Scientist: The target is a DUF1877 family protein from Burkholderiales: MLTDILVASTEDIPAILSGESANWPILKFKALDNMVLAGLWSALGGTTATEFEGEKHLRAHTQERWVFEFPEDFVRRLSAAQSEAIPGISAVWAKHDEMVHMGAEGPAIEPLVEALTKFAREATSQGKRLFLSMSL

The starting design is a 68-residue minibinder: MRELKRLLRKAGSHVAALREFNRAWRKVNPELKFGFLTEEEREAEVSQPEYRELLKVLRARIAEIAAR

Computed backbone of the complex, before any changes:
């Protein structure tokens, strides 16, 4: 599936669902779904990270697009992560079952973790949220 | 592929169907890479016959769930 991570506000969800993206900071991936991201939240020490695997954080969907909101605890932990912590976080995340199946290696995914920490800090500084949009 | 499609057809929710789709795709395409995508890479992925075949099953299951 196509997987996008956006810095946006809750009132932007209808536009995100329609496939509009030009007005938000966006990271474009493949297969970076809610299961994989639950693994990152766990690697950050999130005690309820498995909640991201279900419907609890699904804010809206169509038959073509699903929009999850990153929990505040997840955004906070990403925002707080210092550059020195990124190798350790990446190494733990690379061992998550979904990541192992994709052949992820700790050093190779460090730039991804770094980008997500920057996105979380940008969202926090602007009073915005992080969203995951998965599309067919 | 048959077992992967079977698991997808049995998914009880949209989120479960998406999970089974992504798991099935990872098993069929074991060289799947993480990284920032170009538009060319996104197009290449969705053009693959195995992706399109799994996508048909996913769309059918999503429609079944929506009809309940």
């Amino acid at each position: 599936m196509l997987t996008d991570i956006l810095v946006a506000s809750t009132e932007d969800i209808p536009a995100i669902l329609s496939g509009e993206s030009a007005n938000w900071p966006i990271l474009k991936f493949k297969a970076l779904d809610n299961m994989v991201l639950a693994g990152l939240w766990s690697a950050l020490g999130g005690t309820t990270a498995t909640e991201f695997e279900g419907e609890k954080h699904l804010r809206a969907h169509t038959q073509e697009r699903w929009v999850f909101e990153f929990p505040e605890d997840f955004v906070r932990r990403l925002s707080a992560a210092q550059s020195e912590a990124i190798p350790g976080i990446s190494a733990v995340w690379a061992k998550h079952d979904e990541m192992v199946h994709m052949g992820a290696e700790g050093p190779a995914i460090e730039p991804l973790v770094e980008a997500l920490t920057k996105f979380a800090r940008e969202a926090t500084s602007q009073g915005k949220r992080l969203f995951l949009s998965m599309s067919l | 592929m048959r077992e992967l499609k079977r698991l997808l057809r049995k998914a009880g929710s949209h989120v479960a169907a998406l999970r089974e789709f992504n798991r099935a795709w990872r098993k069929v395409n074991p060289e799947l890479k993480f990284g920032f995508l170009t538009e060319e890479e996104r197009e290449a992925e969705v053009s693959q016959p195995e992706y399109r075949e799994l996508l048909k099953v996913l769309r059918a299951r999503i429609a079944e769930i929506a009809a309940r």

How does it sit?

Colleague: All structures and outcomes here come from computation, not measurement. Binder helix 2 lies against target M1, W66 and M134 and reaches the acidic D33 and E98. The following binder loop pairs with the backbone of target K28 and sets two phenylalanines against hydrophobic side chains. Helix 3 makes salt bridges, and helix 4 covers target Q63 and L136.

Scientist: The first trial is H14P, in helix 2, where histidine touches and hydrogen-bonds to target H61 and W66. What happens?

Colleague: It comes out behind in the prediction. Proline keeps only the packing against target H61, so the lost histidine contacts may explain the drop.

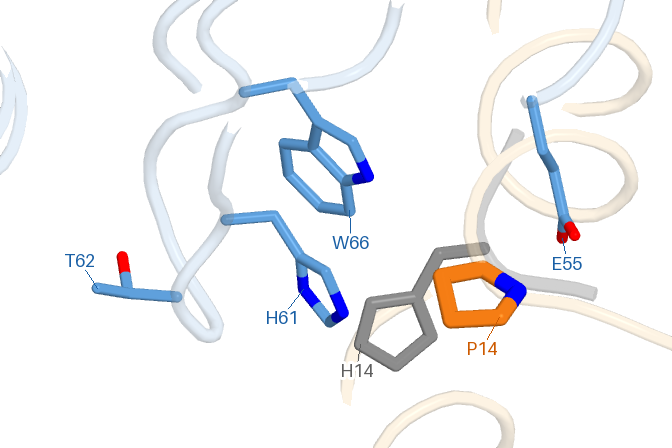
H14P, with the old side chain gray, the new one orange, and target E55, H61, T62 and W66 blue. These views use one predicted model apiece and draw its polar contacts as dashes; some don't hold up in repeat predictions, and the text doesn't count them.

Scientist: And A66D, in helix 4, where alanine just grazes target Q63?

Colleague: That is predicted to strengthen binding and is carried forward. Aspartate hydrogen-bonds to target Q63, probably giving that amide a useful polar partner.

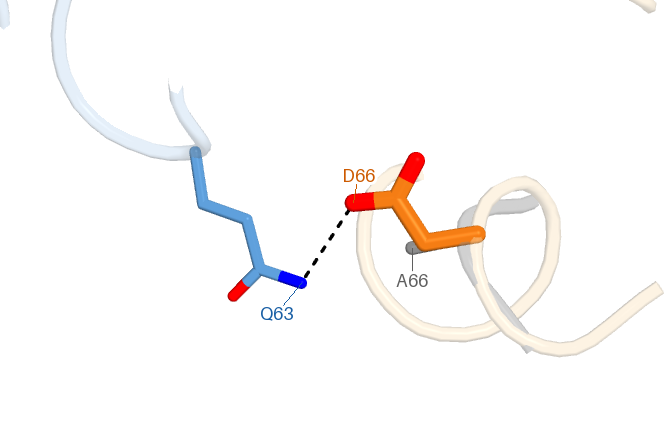
A66D beside target Q63.

Scientist: What about L37S? This loop leucine pairs backbones with target K28 and rests against F29 and K30.

Colleague: It comes out ahead in the prediction and joins the best design so far. Serine preserves those contacts, while binder F34 gains target F29. A smaller side chain may let the loop settle better.

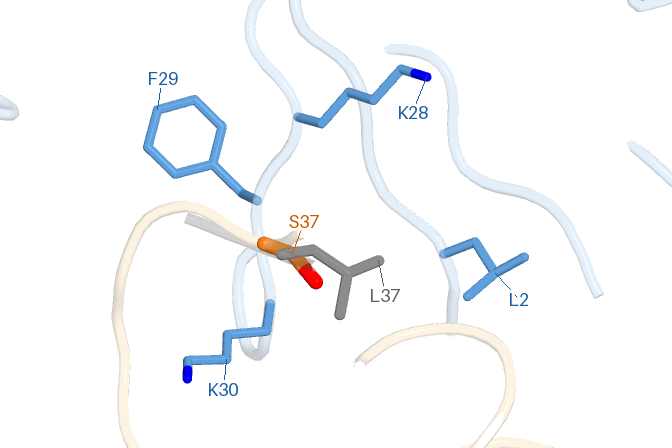
L37S with target L2, K28, F29 and K30.

Scientist: Take H14V+S37L+R42W. Histidine touches target H61 and W66, and serine pairs with target K28. The helix 3 arginine bridges to target D4 and bonds to the T3 and F29 backbones.

Colleague: The prediction puts this far behind. Valine still packs, but leucine loses the backbone pairing, and tryptophan lies on target M1 and L2 without arginine's polar bonds. Those losses plausibly matter, though no single edit can be blamed.

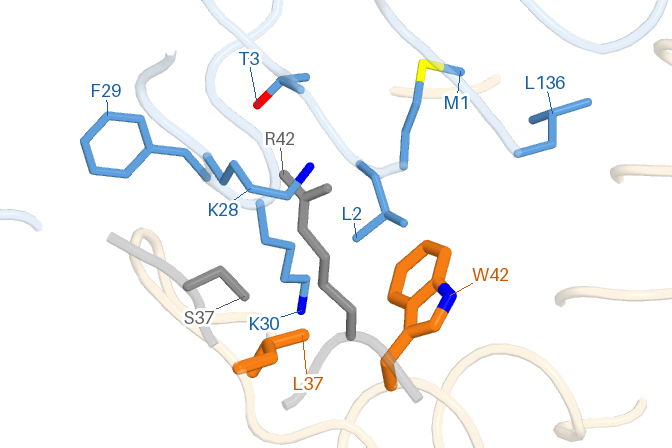
R42W and S37L with target M1, L2, T3, K28 and K30.

Scientist: How does H14P fare on the best design so far, where histidine touches target H61 and W66 and bonds to the latter?

Colleague: Again it is predicted to weaken binding. Proline's backbone bonds to target W66, and binder V15 gains target E55 and L58. Packing on target W66 disappears in both proline trials, a possible common cost.

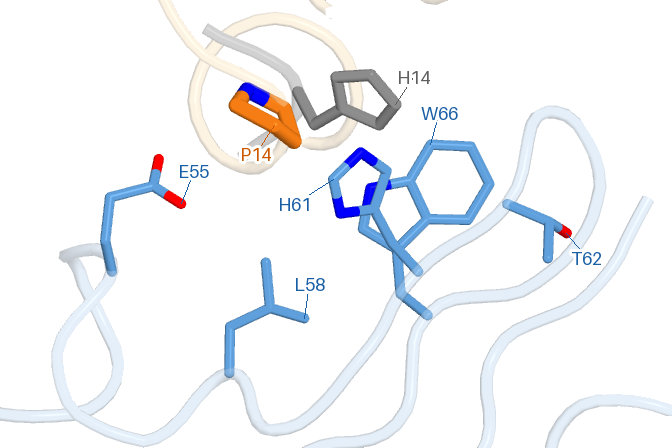
H14P with target E55, L58, H61, T62 and W66.

Scientist: In the loop, consider G35E+F36A+S37I. Glycine and serine pair with the backbones of target K30 and K28, while phenylalanine contacts target L27, F29, L112 and A115.

Colleague: This falls behind in the prediction. Isoleucine keeps its pairing, but glutamate and alanine hardly reach the target. Losing a backbone bond and an aromatic anchor together is the likely cause.

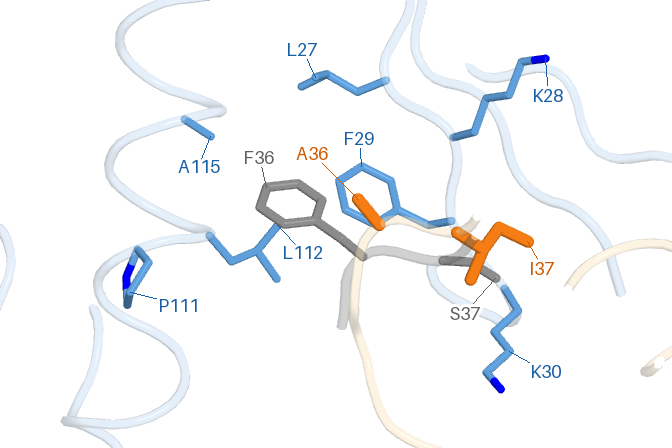
F36A and S37I with target L27, K28, F29, L112 and A115.

Scientist: And L18I+A63H+D66T? The helix 2 leucine sits on target M1, W66 and M134. In helix 4, alanine skims target Q63 and aspartate bonds to it.

Colleague: Predicted binding is about level, and level results are not carried forward. Isoleucine keeps leucine's partners, histidine scarcely meets target Q63, and threonine trades the hydrogen bond for packing. The hydrophobic patch seems preserved.

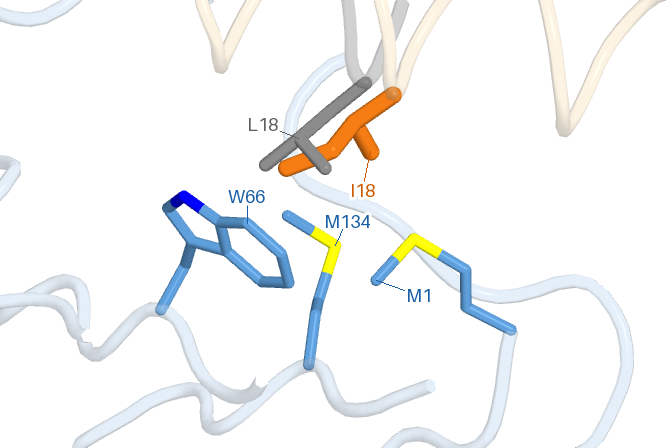
L18I against target M1, W66 and M134.

Scientist: Next is H14P+R26K+L55A. Histidine contacts target H61 and W66. The helix 2 arginine bridges to target D33 and E98 and contacts A31 and M102, while the helix 4 leucine touches target L136.

Colleague: Together they come out ahead in the prediction, and all three are kept. Lysine retains just the salt bridges, alanine still touches target L136, and the backbones of binder P14 and V15 bond to target W66 and E55. Since proline alone falls behind, the other edits may offset or accommodate it, but the contacts don't show how.

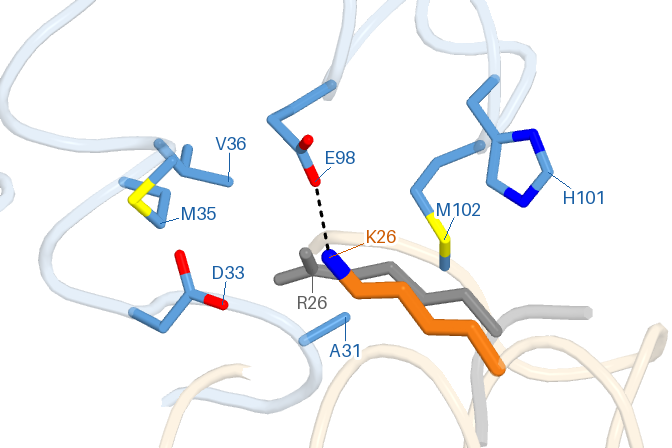
R26K with target A31, D33, E98 and M102.

Scientist: What of K33Q, at a loop lysine that only brushes target K30 and A31?

Colleague: The prediction hardly moves. Glutamine also stays at the fringe, so neither side chain seems to contribute much.

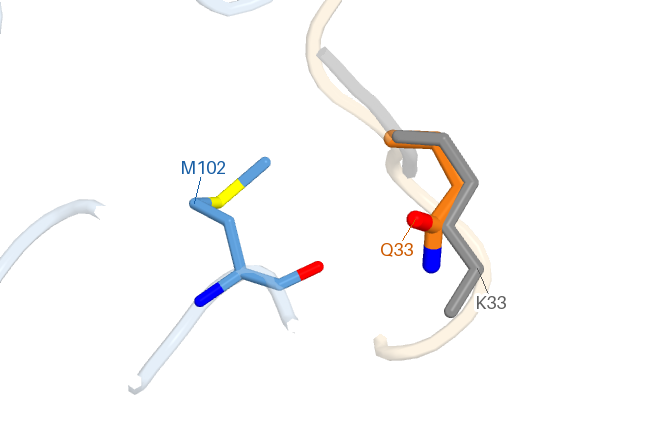
K33Q near target M102.

Scientist: And A63L, where alanine makes marginal contact with target Q63?

Colleague: It is roughly a tie in the prediction. Leucine does rest against target Q63, but a polar partner probably offers it little.

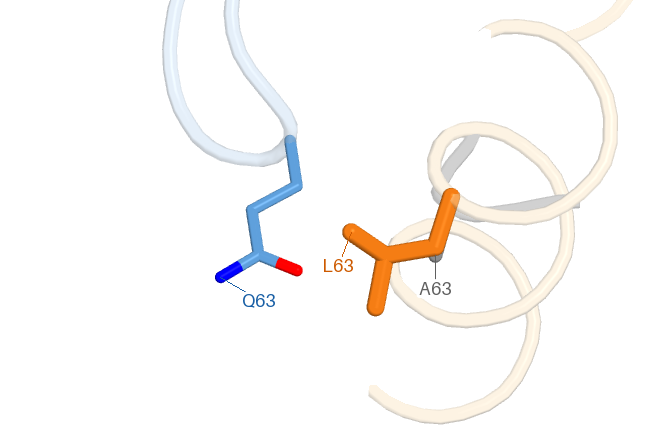
A63L beside target Q63.

Scientist: In helix 2, how about A16H+F21D+N22F? Phenylalanine lies on target M1 and L136. Alanine only grazes target E55, and asparagine grazes target M1, D33 and M134.

Colleague: This is predicted to weaken binding greatly. Histidine finds no stable partner, aspartate nearly loses contact, and the new phenylalanine meets target M1, A31 and D33. Replacing an aromatic ring with a charge beside hydrophobic residues is a likely cost, though it isn't isolated.

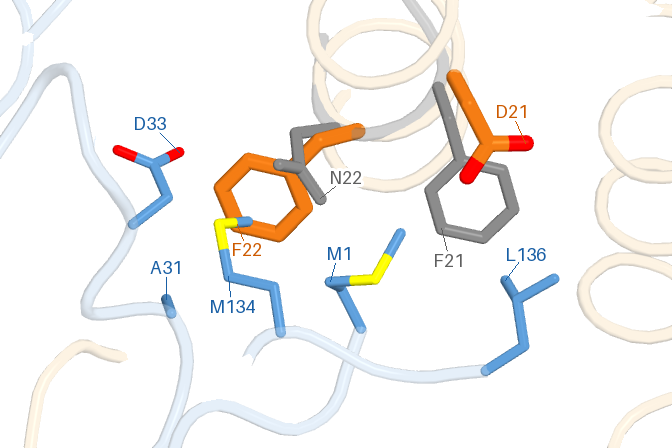
N22F and F21D with target M1, A31, D33, M134 and L136.

Scientist: Then I62M, in helix 4, where isoleucine leans on target Q63 and W66?

Colleague: Predicted binding stays much the same. Methionine adds target H61, while binder R59 and D66 each lose some packing, perhaps cancelling the gain.

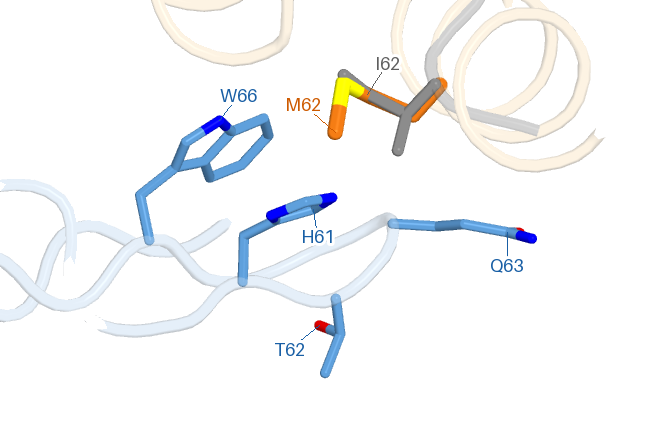
I62M with target H61, T62, Q63 and W66.

Scientist: What does S13T do? That loop serine touches and hydrogen-bonds to target E55.

Colleague: It makes little predicted difference. Threonine keeps both interactions, presumably because it also offers a hydroxyl.

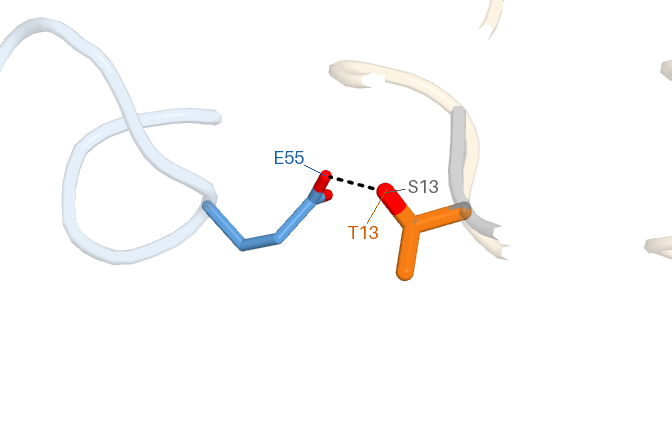
S13T beside target E55.

Scientist: And N22M, where asparagine is only loosely against target M1, D33 and M134?

Colleague: The two come out about even in the prediction. Methionine packs against all three, and binder R19 gains a salt bridge to target E53. The contacts don't explain the lack of benefit.

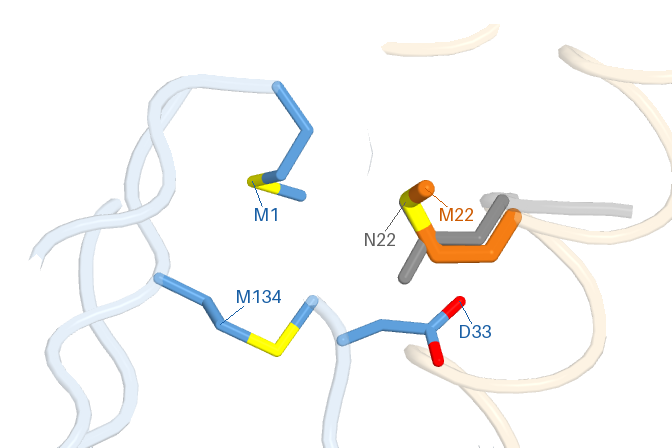
N22M with target M1, D33 and M134.

Scientist: E41D shortens a helix 3 glutamate that forms a salt bridge with target K30. Does that matter?

Colleague: Not appreciably in the prediction. Aspartate makes the same bridge, suggesting either length serves.

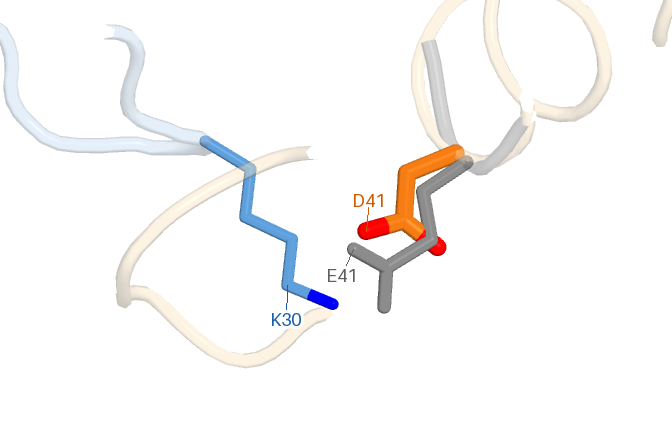
E41D beside target K30.

Scientist: What about L32A, at the binder's loop leucine that rests on target A31?

Colleague: Predicted binding holds steady. Alanine gives up that contact and merely skims target M102, so the leucine appears dispensable.

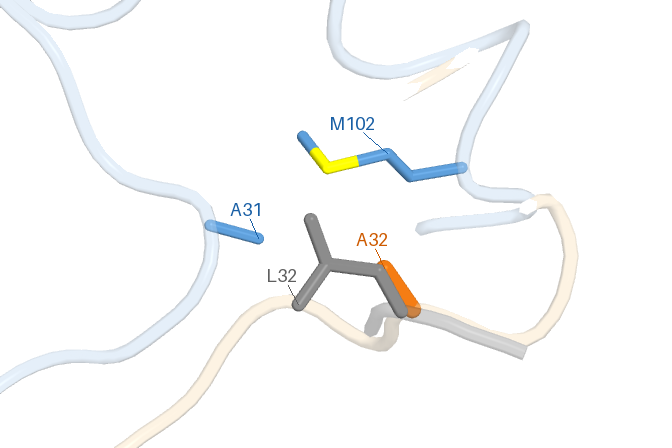
L32A with target A31 and M102.

Scientist: And L32I, replacing the same leucine on target A31?

Colleague: Another predicted tie. Isoleucine keeps the contact, consistent with a tolerant position.

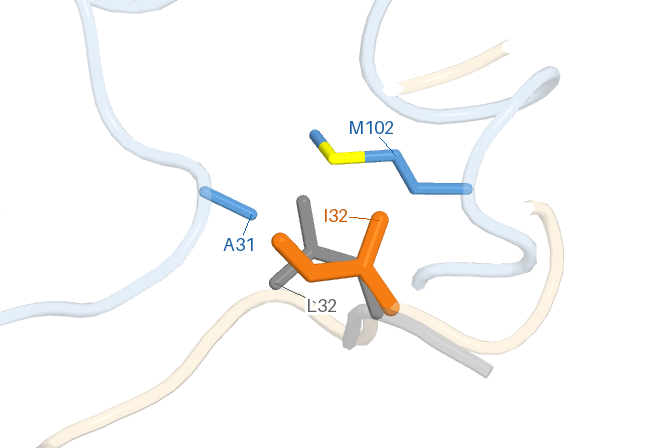
L32I with target A31 and M102.

Scientist: Consider L18M+E45K+L58H. Binder L18 touches target M1, W66, F68 and M134. The helix 3 glutamate bonds to the backbone of target M1, and the helix 4 leucine covers target W66 and L136.

Colleague: The set comes out behind in the prediction. All three keep their partners and histidine adds target M1, but binder K26 loses both salt bridges. That loss, or a polar ring on a hydrophobic patch, could be responsible.

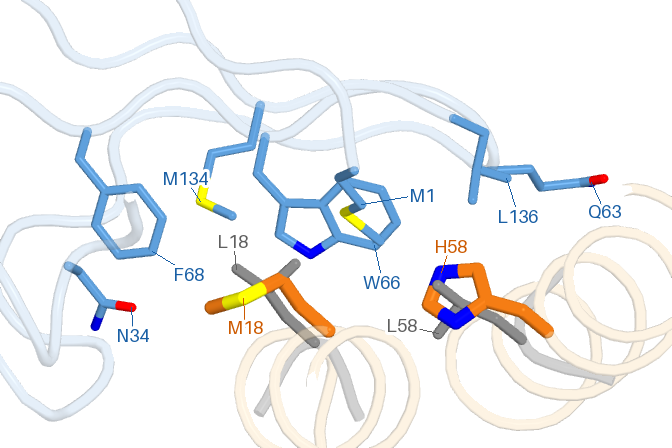
L18M and L58H with target M1, W66, F68, M134 and L136.

Scientist: And K33R+F34L+I62M? Lysine brushes target K30 and A31, the loop phenylalanine sits on target A31, M99 and M102, and isoleucine meets target Q63 and W66.

Colleague: Predicted binding is essentially unchanged. Arginine bonds to the backbone of target M102, leucine contacts target L32, W93, M99 and L112, and methionine again adds target H61. Leucine may simply supply comparable hydrophobic packing.

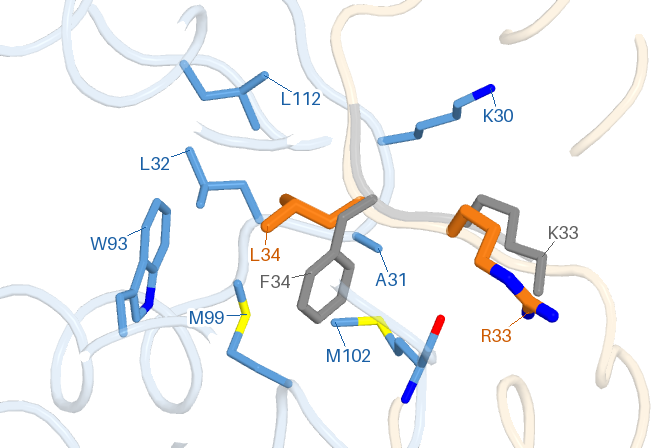
F34L and K33R with target L32, W93, M99, M102 and L112.

Scientist: Which design is best overall?

Colleague: The one carrying H14P+R26K+L37S+L55A+A66D. It comes out far ahead of the start in the prediction, with a confidently modelled interface. Its sequence is: MRELKRLLRKAGSPVAALREFNRAWKKVNPELKFGFSTEEEREAEVSQPEYRELAKVLRARIAEIDAR

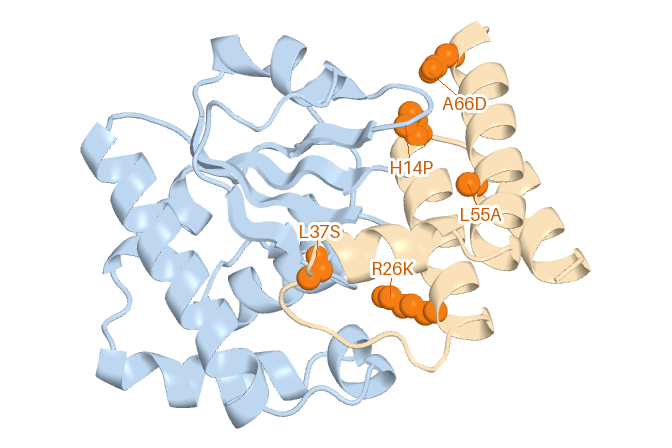
The final complex, with the target pale blue, the binder pale orange and side chains differing from the start as orange spheres.

Scientist: So what does this target want from a binder?

Colleague: The predictions favor hydrophobic side chains at binder 18, 21 and 58, over the patch formed by target M1, W66, M134 and L136. In the loop, they favor bulky hydrophobics at binder 34 and 36, with G35 and a small S37 pairing along the backbone of target K30 and K28.

Around these, they favor complementary polar groups: binder R42 at target D4, a positive residue at binder 26 between target D33 and E98, and aspartate over alanine at binder 66, near target H61 and Q63. Proline at binder 14 is favored only alongside R26K+L55A. Binder 13, 32, 33, 41, 62 and 63 tolerate the replacements tried, and extra contacts alone need not help.

The changes to avoid, inferred from combined edits, are putting charged or polar groups on the hydrophobic patch, stripping the ring from binder F36, and breaking the loop's backbone pairing or the salt bridges at binder 26 and 42.